# Substitutions in a Minibinder for Hydroxymethylglutaryl-CoA Reductase

The target is hydroxymethylglutaryl-CoA reductase from Chloroflexota.

Target sequence: MAVIPSFILKKLYVSGSLRNTGEGCQLQIKNTLAPATITGIGPVTIDGREYSPADVIVQRGNESLSAAEASATRPISFDINTVVTITIKNVTLTPGEHHIGLDVTSREAGRLKWDIADSVGG

Starting binder: ETLKEAQYKFFMGLFDMIGKNFKYIDENGKPPSENAITLEELKEFLKILRKSFKKFLKEVKEEEEKEGNQ

Here is the predicted structure of the unmutated complex.
């Protein structure tokens, strides 16, 4: 049984943050739950299509790293009220609603897999 | 810090968040945020959290009993 249900995890998504940029598309997650240590990030899905963590950039404050670098030996701190920006490189989303699947592993809570939906260009 | 210590702190953080943010739950006179938790969502979350925490405490107790058998 997952410690954090998906309907709670959906609340972390910053509504309206899904957008295209010059680097790709991006979205934001804010930790409103509890301090967490991220030890792995799996593929991001967009409308069912998988994107390797190697093609995903995670930004926290002024720091930026590839999602593929998150590991037990090189974890990402995710403190309460911290906002993380996730960019999927070289992706441009069409206007309208998209479904984004997220898959991360927390030292404290185990594997957290959930999805969100938001619109672009509206 | 051990995995159990980290997990304990994580549970305490969740309980603290619920206590501090309970006022954001009411759907009808409510915070404007889409991120607000409804009362029904809170009830379901608390059920899951209670089960998970009881399982965690049982695991801690079982580990203490193994150490005491030495």
């Amino acid at each position: 049984m997952a410690v954090i249900p998906s309907f709670i995890l959906k609340k972390l998504y910053v509504s309206g943050s899904l957008r295209n940029t010059g680097e790709g598309c991006q979205l934001q997650i804010k930790n409103t739950l509890a301090p967490a240590t991220i030890t792995g990030i799996g593929p991001v899905t967009i409308d069912g299509r998988e994107y390797s963590p190697a093609d995903v950039i995670v930004q926290r404050g002024n720091e930026s790293l590839s999602a593929a670098e998150a590991s037990a030996t090189r974890p990402i701190s995710f403190d309460i009220n911290t906002v993380v920006t996730i960019t999927i490189k070289n992706v441009t989303l069409t206007p309208g609603e998209h479904h984004i699947g997220l898959d991360v592993t927390s030292r404290e809570a185990g594997r957290l897999k959930w999805d969100i939906a938001d619109s672009v260009g509206g | 810090e051990t995995l159990k210590e980290a997990q304990y702190k994580f549970f305490m953080g969740l309980f603290d968040m619920i206590g501090k943010n309970f006022k954001y739950i009411d759907e009808n006179g409510k915070p404007p945020s889409e991120n607000a938790i409804t009362l029904e969502e809170l009830k379901e979350f608390l059920k899951i959290l209670r089960k998970s925490f009881k399982k965690f405490l049982k695991e801690v107790k079982e580990e203490e009993e193994k150490e005491g058998n030495q």

All structures and binding changes described here are computational predictions, not experimental observations.

## Trial 1: L14F and E34L

The binder's Leu14, in helix 1, packed against target Ile4, Leu33 and Ala34, while its loop residue Glu34 hydrogen-bonded to target Ser15. The pair was a predicted downgrade and was dropped. No reliable pose emerged; crowding by phenylalanine or loss of the hydrogen bond could have been responsible.

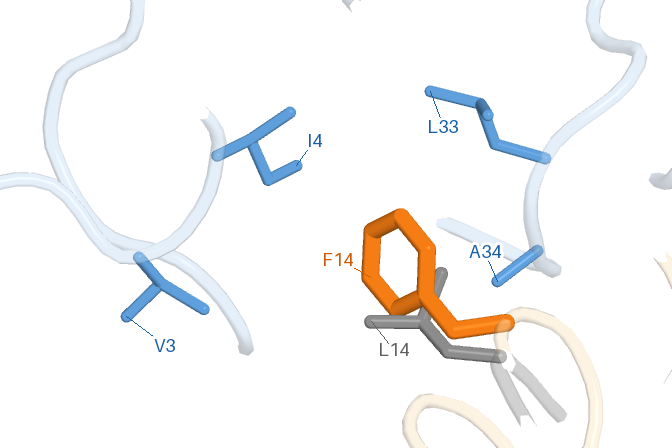
L14F beside target Val3, Ile4, Leu33 and Ala34, with the old side chain gray, the new one orange and target residues blue. Only one of the repeated predictions is pictured each time, with dashes for its possible hydrogen bonds; the text follows the consensus of the predictions, so the two can differ.

## Trial 2: A6V and E41Q

The binder's Ala6 grazed target Glu108, and Glu41, in helix 2, lay against target Phe7 and formed a salt bridge with Lys11. The variant was predicted to be worse than the starting design and was discarded. Its placement was uncertain, perhaps because neutral glutamine cannot form that salt bridge.

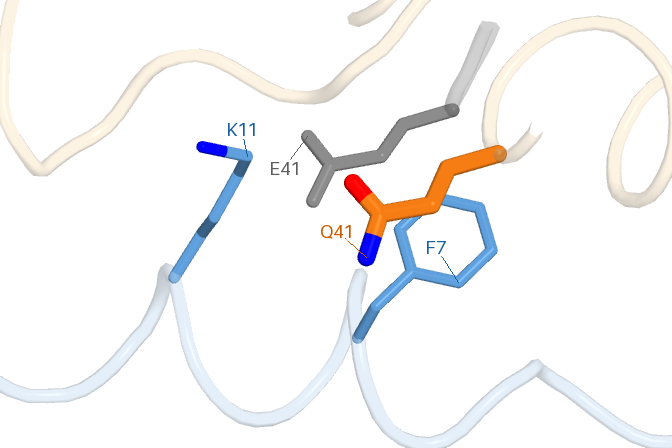
E41Q with target Phe7 and Lys11.

## Trial 3: E41Q and F45M

E41Q was next paired with a substitution at Phe45, which packed from helix 2 against target Ile4, Pro5 and Ile8. In the model, this variant underperformed the starting design, which was retained. It found no dependable pose, possibly because it gave up both a charge and a rigid hydrophobic ring.

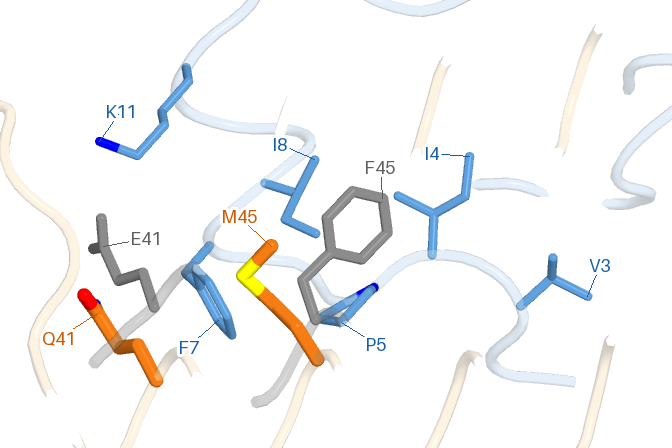
F45M and E41Q near target Ile4, Pro5, Phe7, Ile8 and Lys11.

## Trial 4: F45W

Phe45 alone was enlarged where it met target Ile4, Pro5 and Ile8. Predicted binding improved, and the variant became the current lead. Trp45 packed against target Pro5, Phe7 and Ile8 and hydrogen-bonded to the backbone of Val3, which binder Phe11 and Ile48 now also touched. The indole's NH donor and broader surface probably explained the gain.

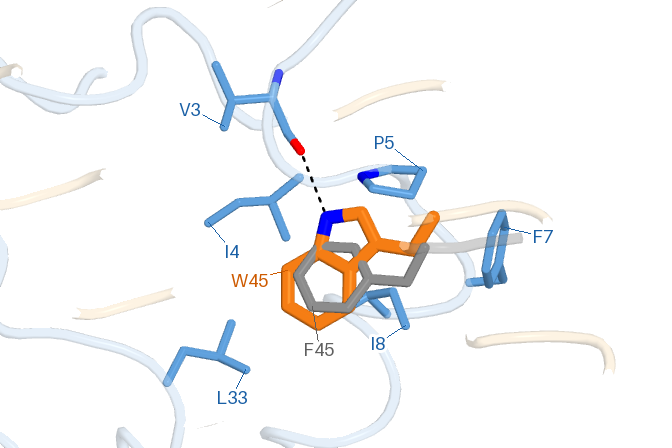
F45W among target Val3, Pro5, Phe7 and Ile8.

## Trial 5: N35Q and E41R

The binder's loop residue Asn35 brushed target Lys11 and Tyr13, and Glu41 paired with the same lysine. The modelled complex appeared far less stable than the current lead, and both substitutions were rejected. No firm pose was found. Arginine facing lysine may have turned attraction into repulsion.

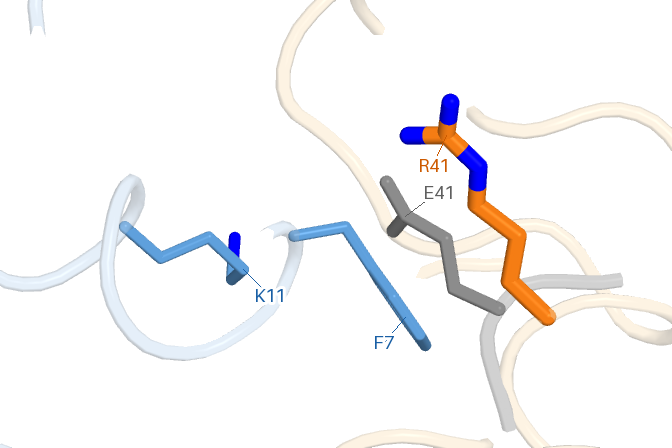
E41R with target Phe7 and Lys11.

## Trial 6: K20R and I37P

The binder's Lys20, in helix 1, had no lasting target contact, while Ile37, in the loop, packed against target Ile8. The variant was predicted to bind much more tightly and became the current lead, retaining Trp45.

Arg20 made no steady contact either, but Pro37 met both Ile8 and Lys11 of the target. Binder Phe10 gained target Val3, and Ser52 hydrogen-bonded to the backbone of target Ala2. Binder Leu14, Ala36 and Ile48 each lost a contact. Proline may have stiffened the loop in a favorable shape, although neither substitution was tested alone.

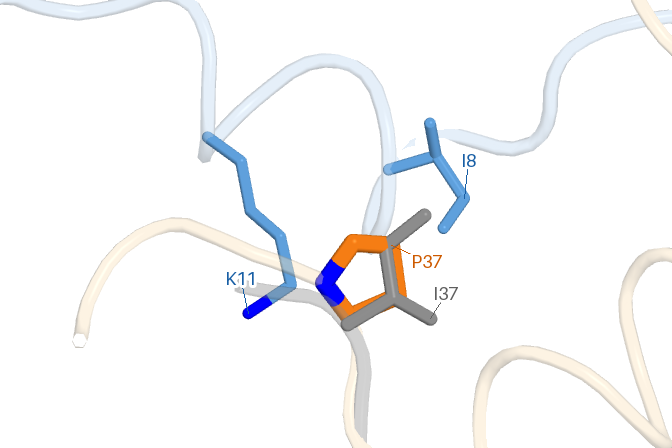
I37P with target Ile8 and Lys11.

## Trial 7: K4F

The binder's Lys4, in helix 1, made no persistent contact with the target. Replacing it was neutral for predicted binding, and the change was not kept. Phe4 likewise found no partner, so its ring apparently had nothing to bury against.

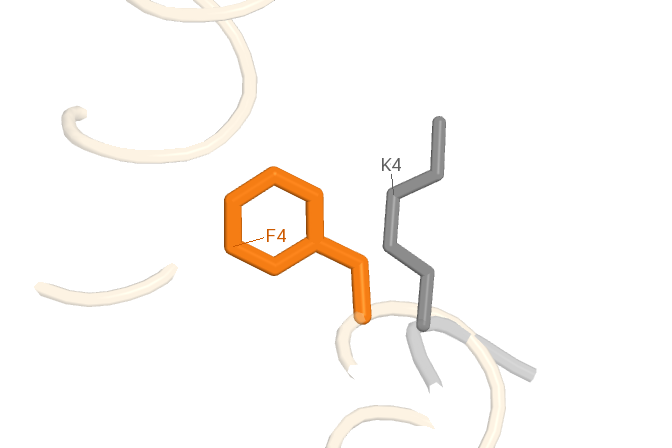
K4F, with no target residue close enough to be drawn.

## Trial 8: Q7N and E41Q

The binder's Gln7, in helix 1, rested on target Glu108, and Glu41 bridged to target Lys11. The computed result was far worse than the current lead, which stood. The shorter Asn7 only skimmed target Arg107 and Glu108, while Gln41 kept its contact with Phe7 but lost the salt bridge. Either loss could have mattered.

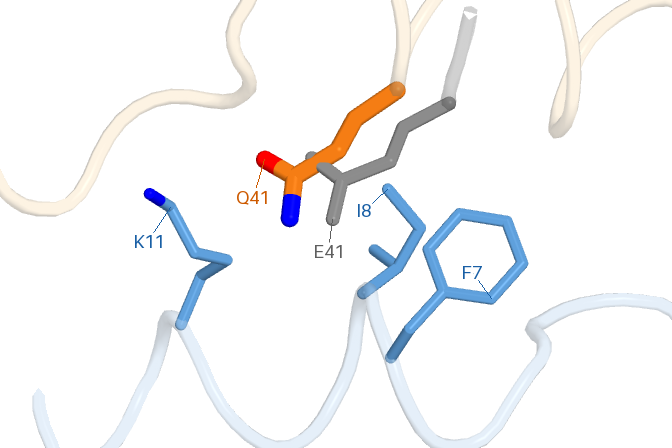
E41Q with target Phe7, Ile8 and Lys11.

## Trial 9: L14A

In the current lead, Leu14 only lightly touched target Val3, Ile4, Leu33 and Ala34. The alanine variant underperformed in the prediction and was set aside. Ala14 grazed Ala34 alone, and binder Ser52 lost its hydrogen bond. New contacts elsewhere, including a salt bridge from binder Glu1 to target Arg107, did not compensate. Even loosely packed, leucine seemed to fill useful hydrophobic space.

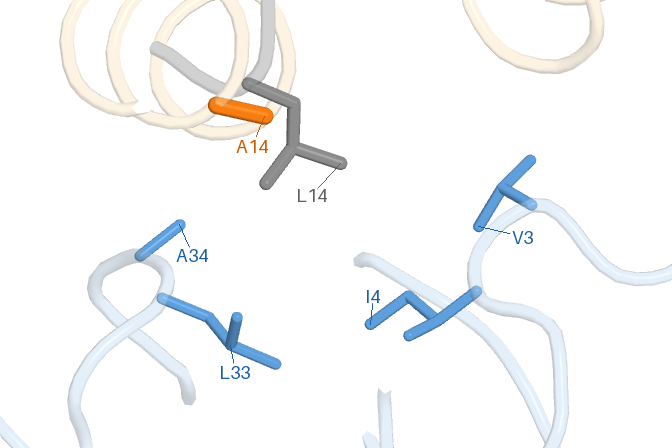
L14A with target Val3, Ile4, Leu33 and Ala34.

## Trial 10: F10E and L14E

The binder's Phe10, in helix 1, packed against target Val3, Ile4, Ala34, Glu108 and Ala109, with Leu14 one turn away. Predicted binding weakened sharply, and neither glutamate was kept. The binder could not be placed with confidence, plausibly because two carboxylates would be costly to bury on a largely nonpolar patch beside Glu108.

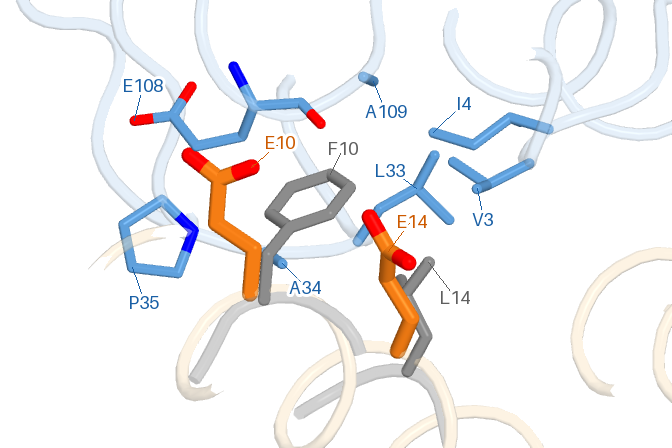
F10E and L14E laid onto the earlier design's pose, near target Ile4, Leu33, Ala34 and Glu108.

## Trial 11: Q7W and N35W

The binder's Gln7 lay against target Glu108, and Asn35 was just within reach of target Lys11 and Tyr13. The computed complex appeared much less stable than the current lead and was abandoned. No convincing pose remained, so crowding by either tryptophan was only a conjecture.

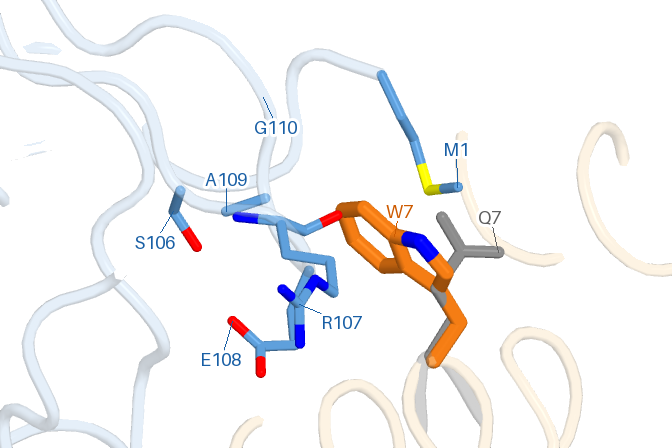
Q7W laid onto the earlier design's pose, near target Met1, Arg107 and Glu108.

## Trial 12: F10L and E41Q

Phe10 spanned target Val3, Ile4, Ala34, Glu108 and Ala109, while Glu41 paired with target Lys11. The variant was expected to bind far more loosely and was not adopted. Leu10 reached only Glu108 and Ala109, and Gln41 held Lys11 through a hydrogen bond instead of a salt bridge. Reduced coverage and lost charge may both have contributed.

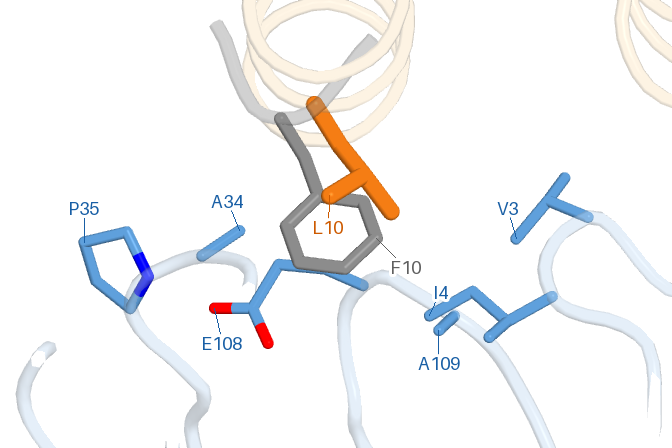
F10L with target Val3, Ile4, Ala34, Glu108 and Ala109.

## Trial 13: Q7K and P37F

The binder's Gln7 touched target Glu108, and Pro37 sat against target Ile8 and Lys11. Together the substitutions were a predicted downgrade, leaving the current lead unchanged. Yet Lys7 added target Met1, Phe37 added Leu33, and binder Trp45 gained Ile4. The contacts did not explain the decline, though the loop may have lost rigidity.

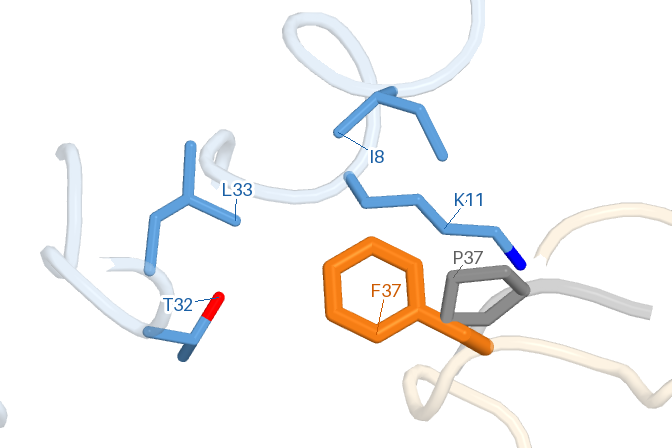
P37F with target Ile8, Lys11, Thr32 and Leu33.

## Trial 14: E27K and W45F

The binder's Glu27, in helix 1, had no steady target partner. Trp45 hydrogen-bonded to the backbone of target Val3 and now packed against Pro5, Ile8 and Leu33. The variant was predicted to be better and became the current lead, retaining Arg20 and Pro37.

Lys27 made no lasting contact, and Phe45 returned to target Ile4, Pro5 and Ile8. Binder Phe10 exchanged target Val3 for Pro35, Leu14 regained Ala34, and Ser52 lost its hydrogen bond. Tryptophan had helped in trial 4, so either the better ring depended on the altered loop or Lys27 helped indirectly.

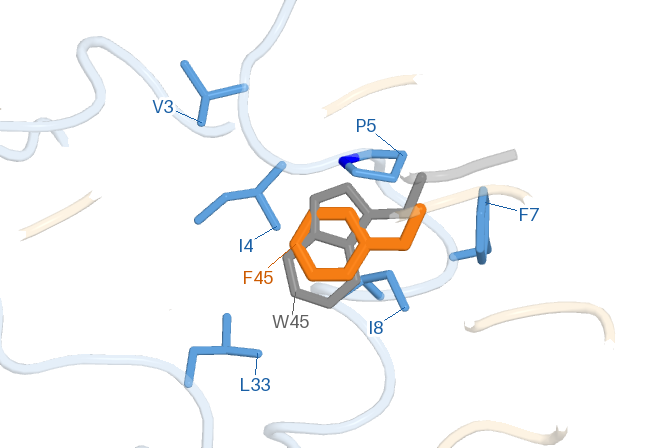
W45F among target Val3, Ile4, Pro5, Ile8 and Leu33.

## Trial 15: F10T and M17S

Phe10 covered target Ile4, Ala34, Pro35, Glu108 and Ala109, and Met17, further along helix 1, packed against target Leu33. In the model, the variant fell far short of the current lead and was dropped. Thr10 retained only Glu108, and Ser17 scarcely reached Thr32 and Leu33. Although binder Leu14 picked up target Ile4, the small polar side chains probably left too much nonpolar surface uncovered.

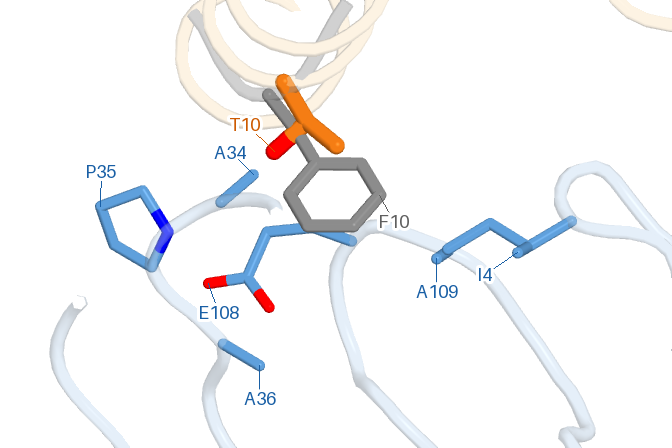
F10T with target Ile4, Ala34, Pro35, Glu108 and Ala109.

## Trial 16: L14E and M17A

The binder's Leu14 packed against target Leu33 and Ala34, and Met17 shared Leu33. Computed binding weakened greatly, and the pair was discarded. Glu14 lost Leu33 but touched Ala34 and hydrogen-bonded to its backbone, while Ala17 still met Leu33. The new bond seemingly could not repay the cost of a partly buried charge and a smaller hydrophobic surface.

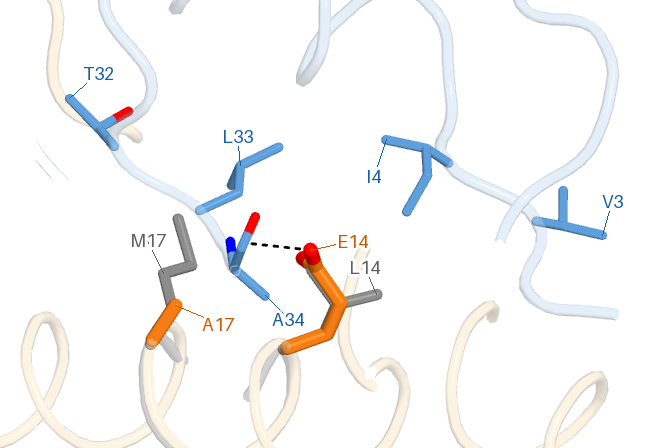
L14E and M17A near target Ile4, Thr32, Leu33 and Ala34.

## Trial 17: A6Q and F10Y

The binder's Ala6 skirted target Arg107 and Glu108, and Phe10 stretched from target Ile4 to Ala109. The modelled complex appeared about as stable as the current lead, which was retained. Gln6 remained marginal, and Tyr10 preserved all of phenylalanine's contacts while adding target Ala36. Keeping the aromatic ring probably accounted for the tolerance.

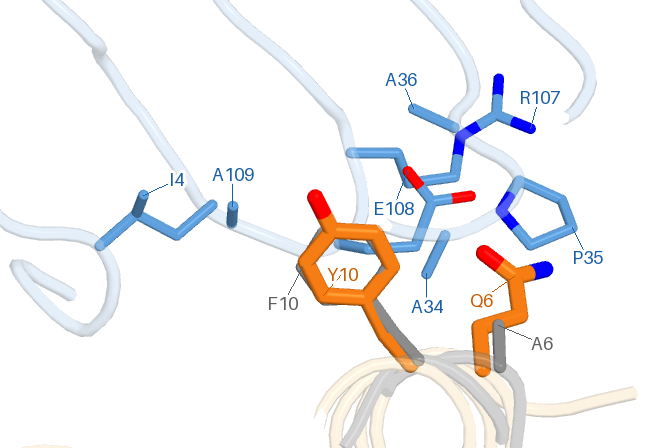
F10Y and A6Q near target Ile4, Ala34, Pro35, Ala36, Arg107 and Glu108.

## Trial 18: R20W

The binder's Arg20 had no sustained contact with the target. With tryptophan there, the binder was expected to bind much as before, and arginine stayed. Trp20 also failed to engage the target, suggesting that this position contributed little directly.

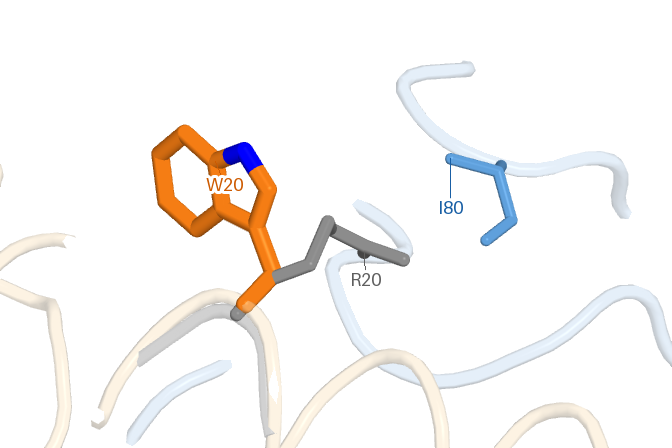
R20W with target Ile80.

## Trial 19: L14W and P37E

The binder's Leu14 lay against target Leu33 and Ala34, and Pro37 against target Ile8. The substitutions were a major predicted downgrade and were rejected. No trustworthy pose resulted. Tryptophan may have been too bulky, or glutamate poorly suited to the loop and to nonpolar Ile8.

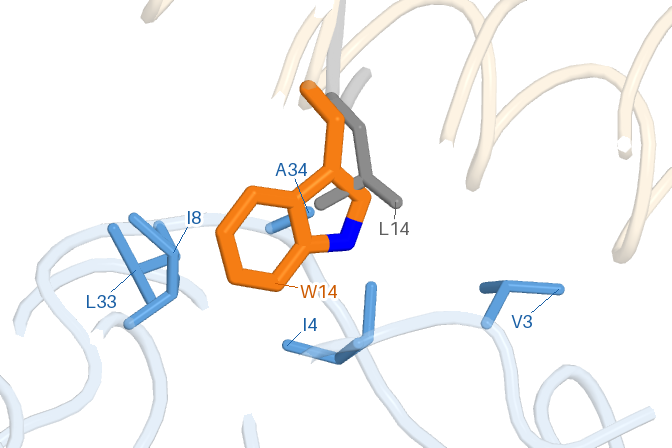
L14W near target Val3, Ile4, Ile8, Leu33 and Ala34.

## What the target asks of a binder

The best design came from trial 14 and differed from the start by K20R, E27K and I37P. It was predicted to bind far better than the starting binder, with a confidently modelled interface.

Final binder: ETLKEAQYKFFMGLFDMIGRNFKYIDKNGKPPSENAPTLEELKEFLKILRKSFKKFLKEVKEEEEKEGNQ

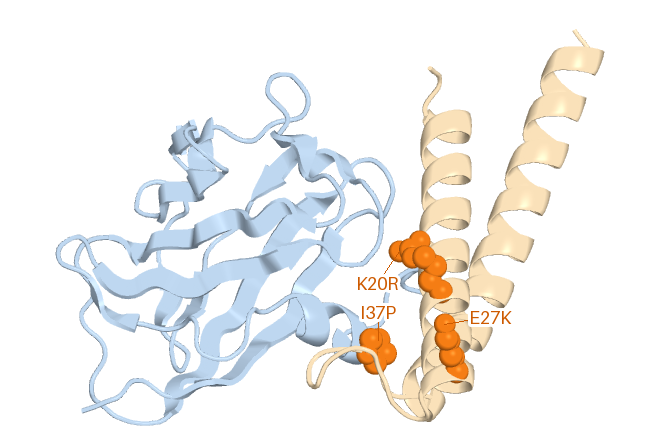
The final complex, with the target pale blue, the binder pale orange and side chains that differ from the start as orange spheres.

The predictions favored hydrophobic coverage of two neighboring target regions. Over Ile4 and Leu33 to Pro35, binder helix 1 was best served by phenylalanine or tyrosine at position 10, leucine at 14 and methionine at 17. Over Ile4, Pro5, Phe7 and Ile8, helix 2 favored an aromatic ring at 45, supported by Ile48 and Glu44. Binder Leu3, Gln7 and Phe11 added contacts with target Arg107, Glu108 and Val3, respectively.

The predictions also favored proline at binder position 37, against target Ile8, and glutamate at 41, opposite target Lys11. Every variant replacing either fared worse, though each carried a second substitution.

The predictions argued against small or charged residues on the binder's hydrophobic face, large rings at position 14 and loss of the negative charge at 41; of these, only shrinking Leu14 was tested in isolation. Aromatic rings at positions 4 and 20, which had no steady target contact, brought no computed benefit.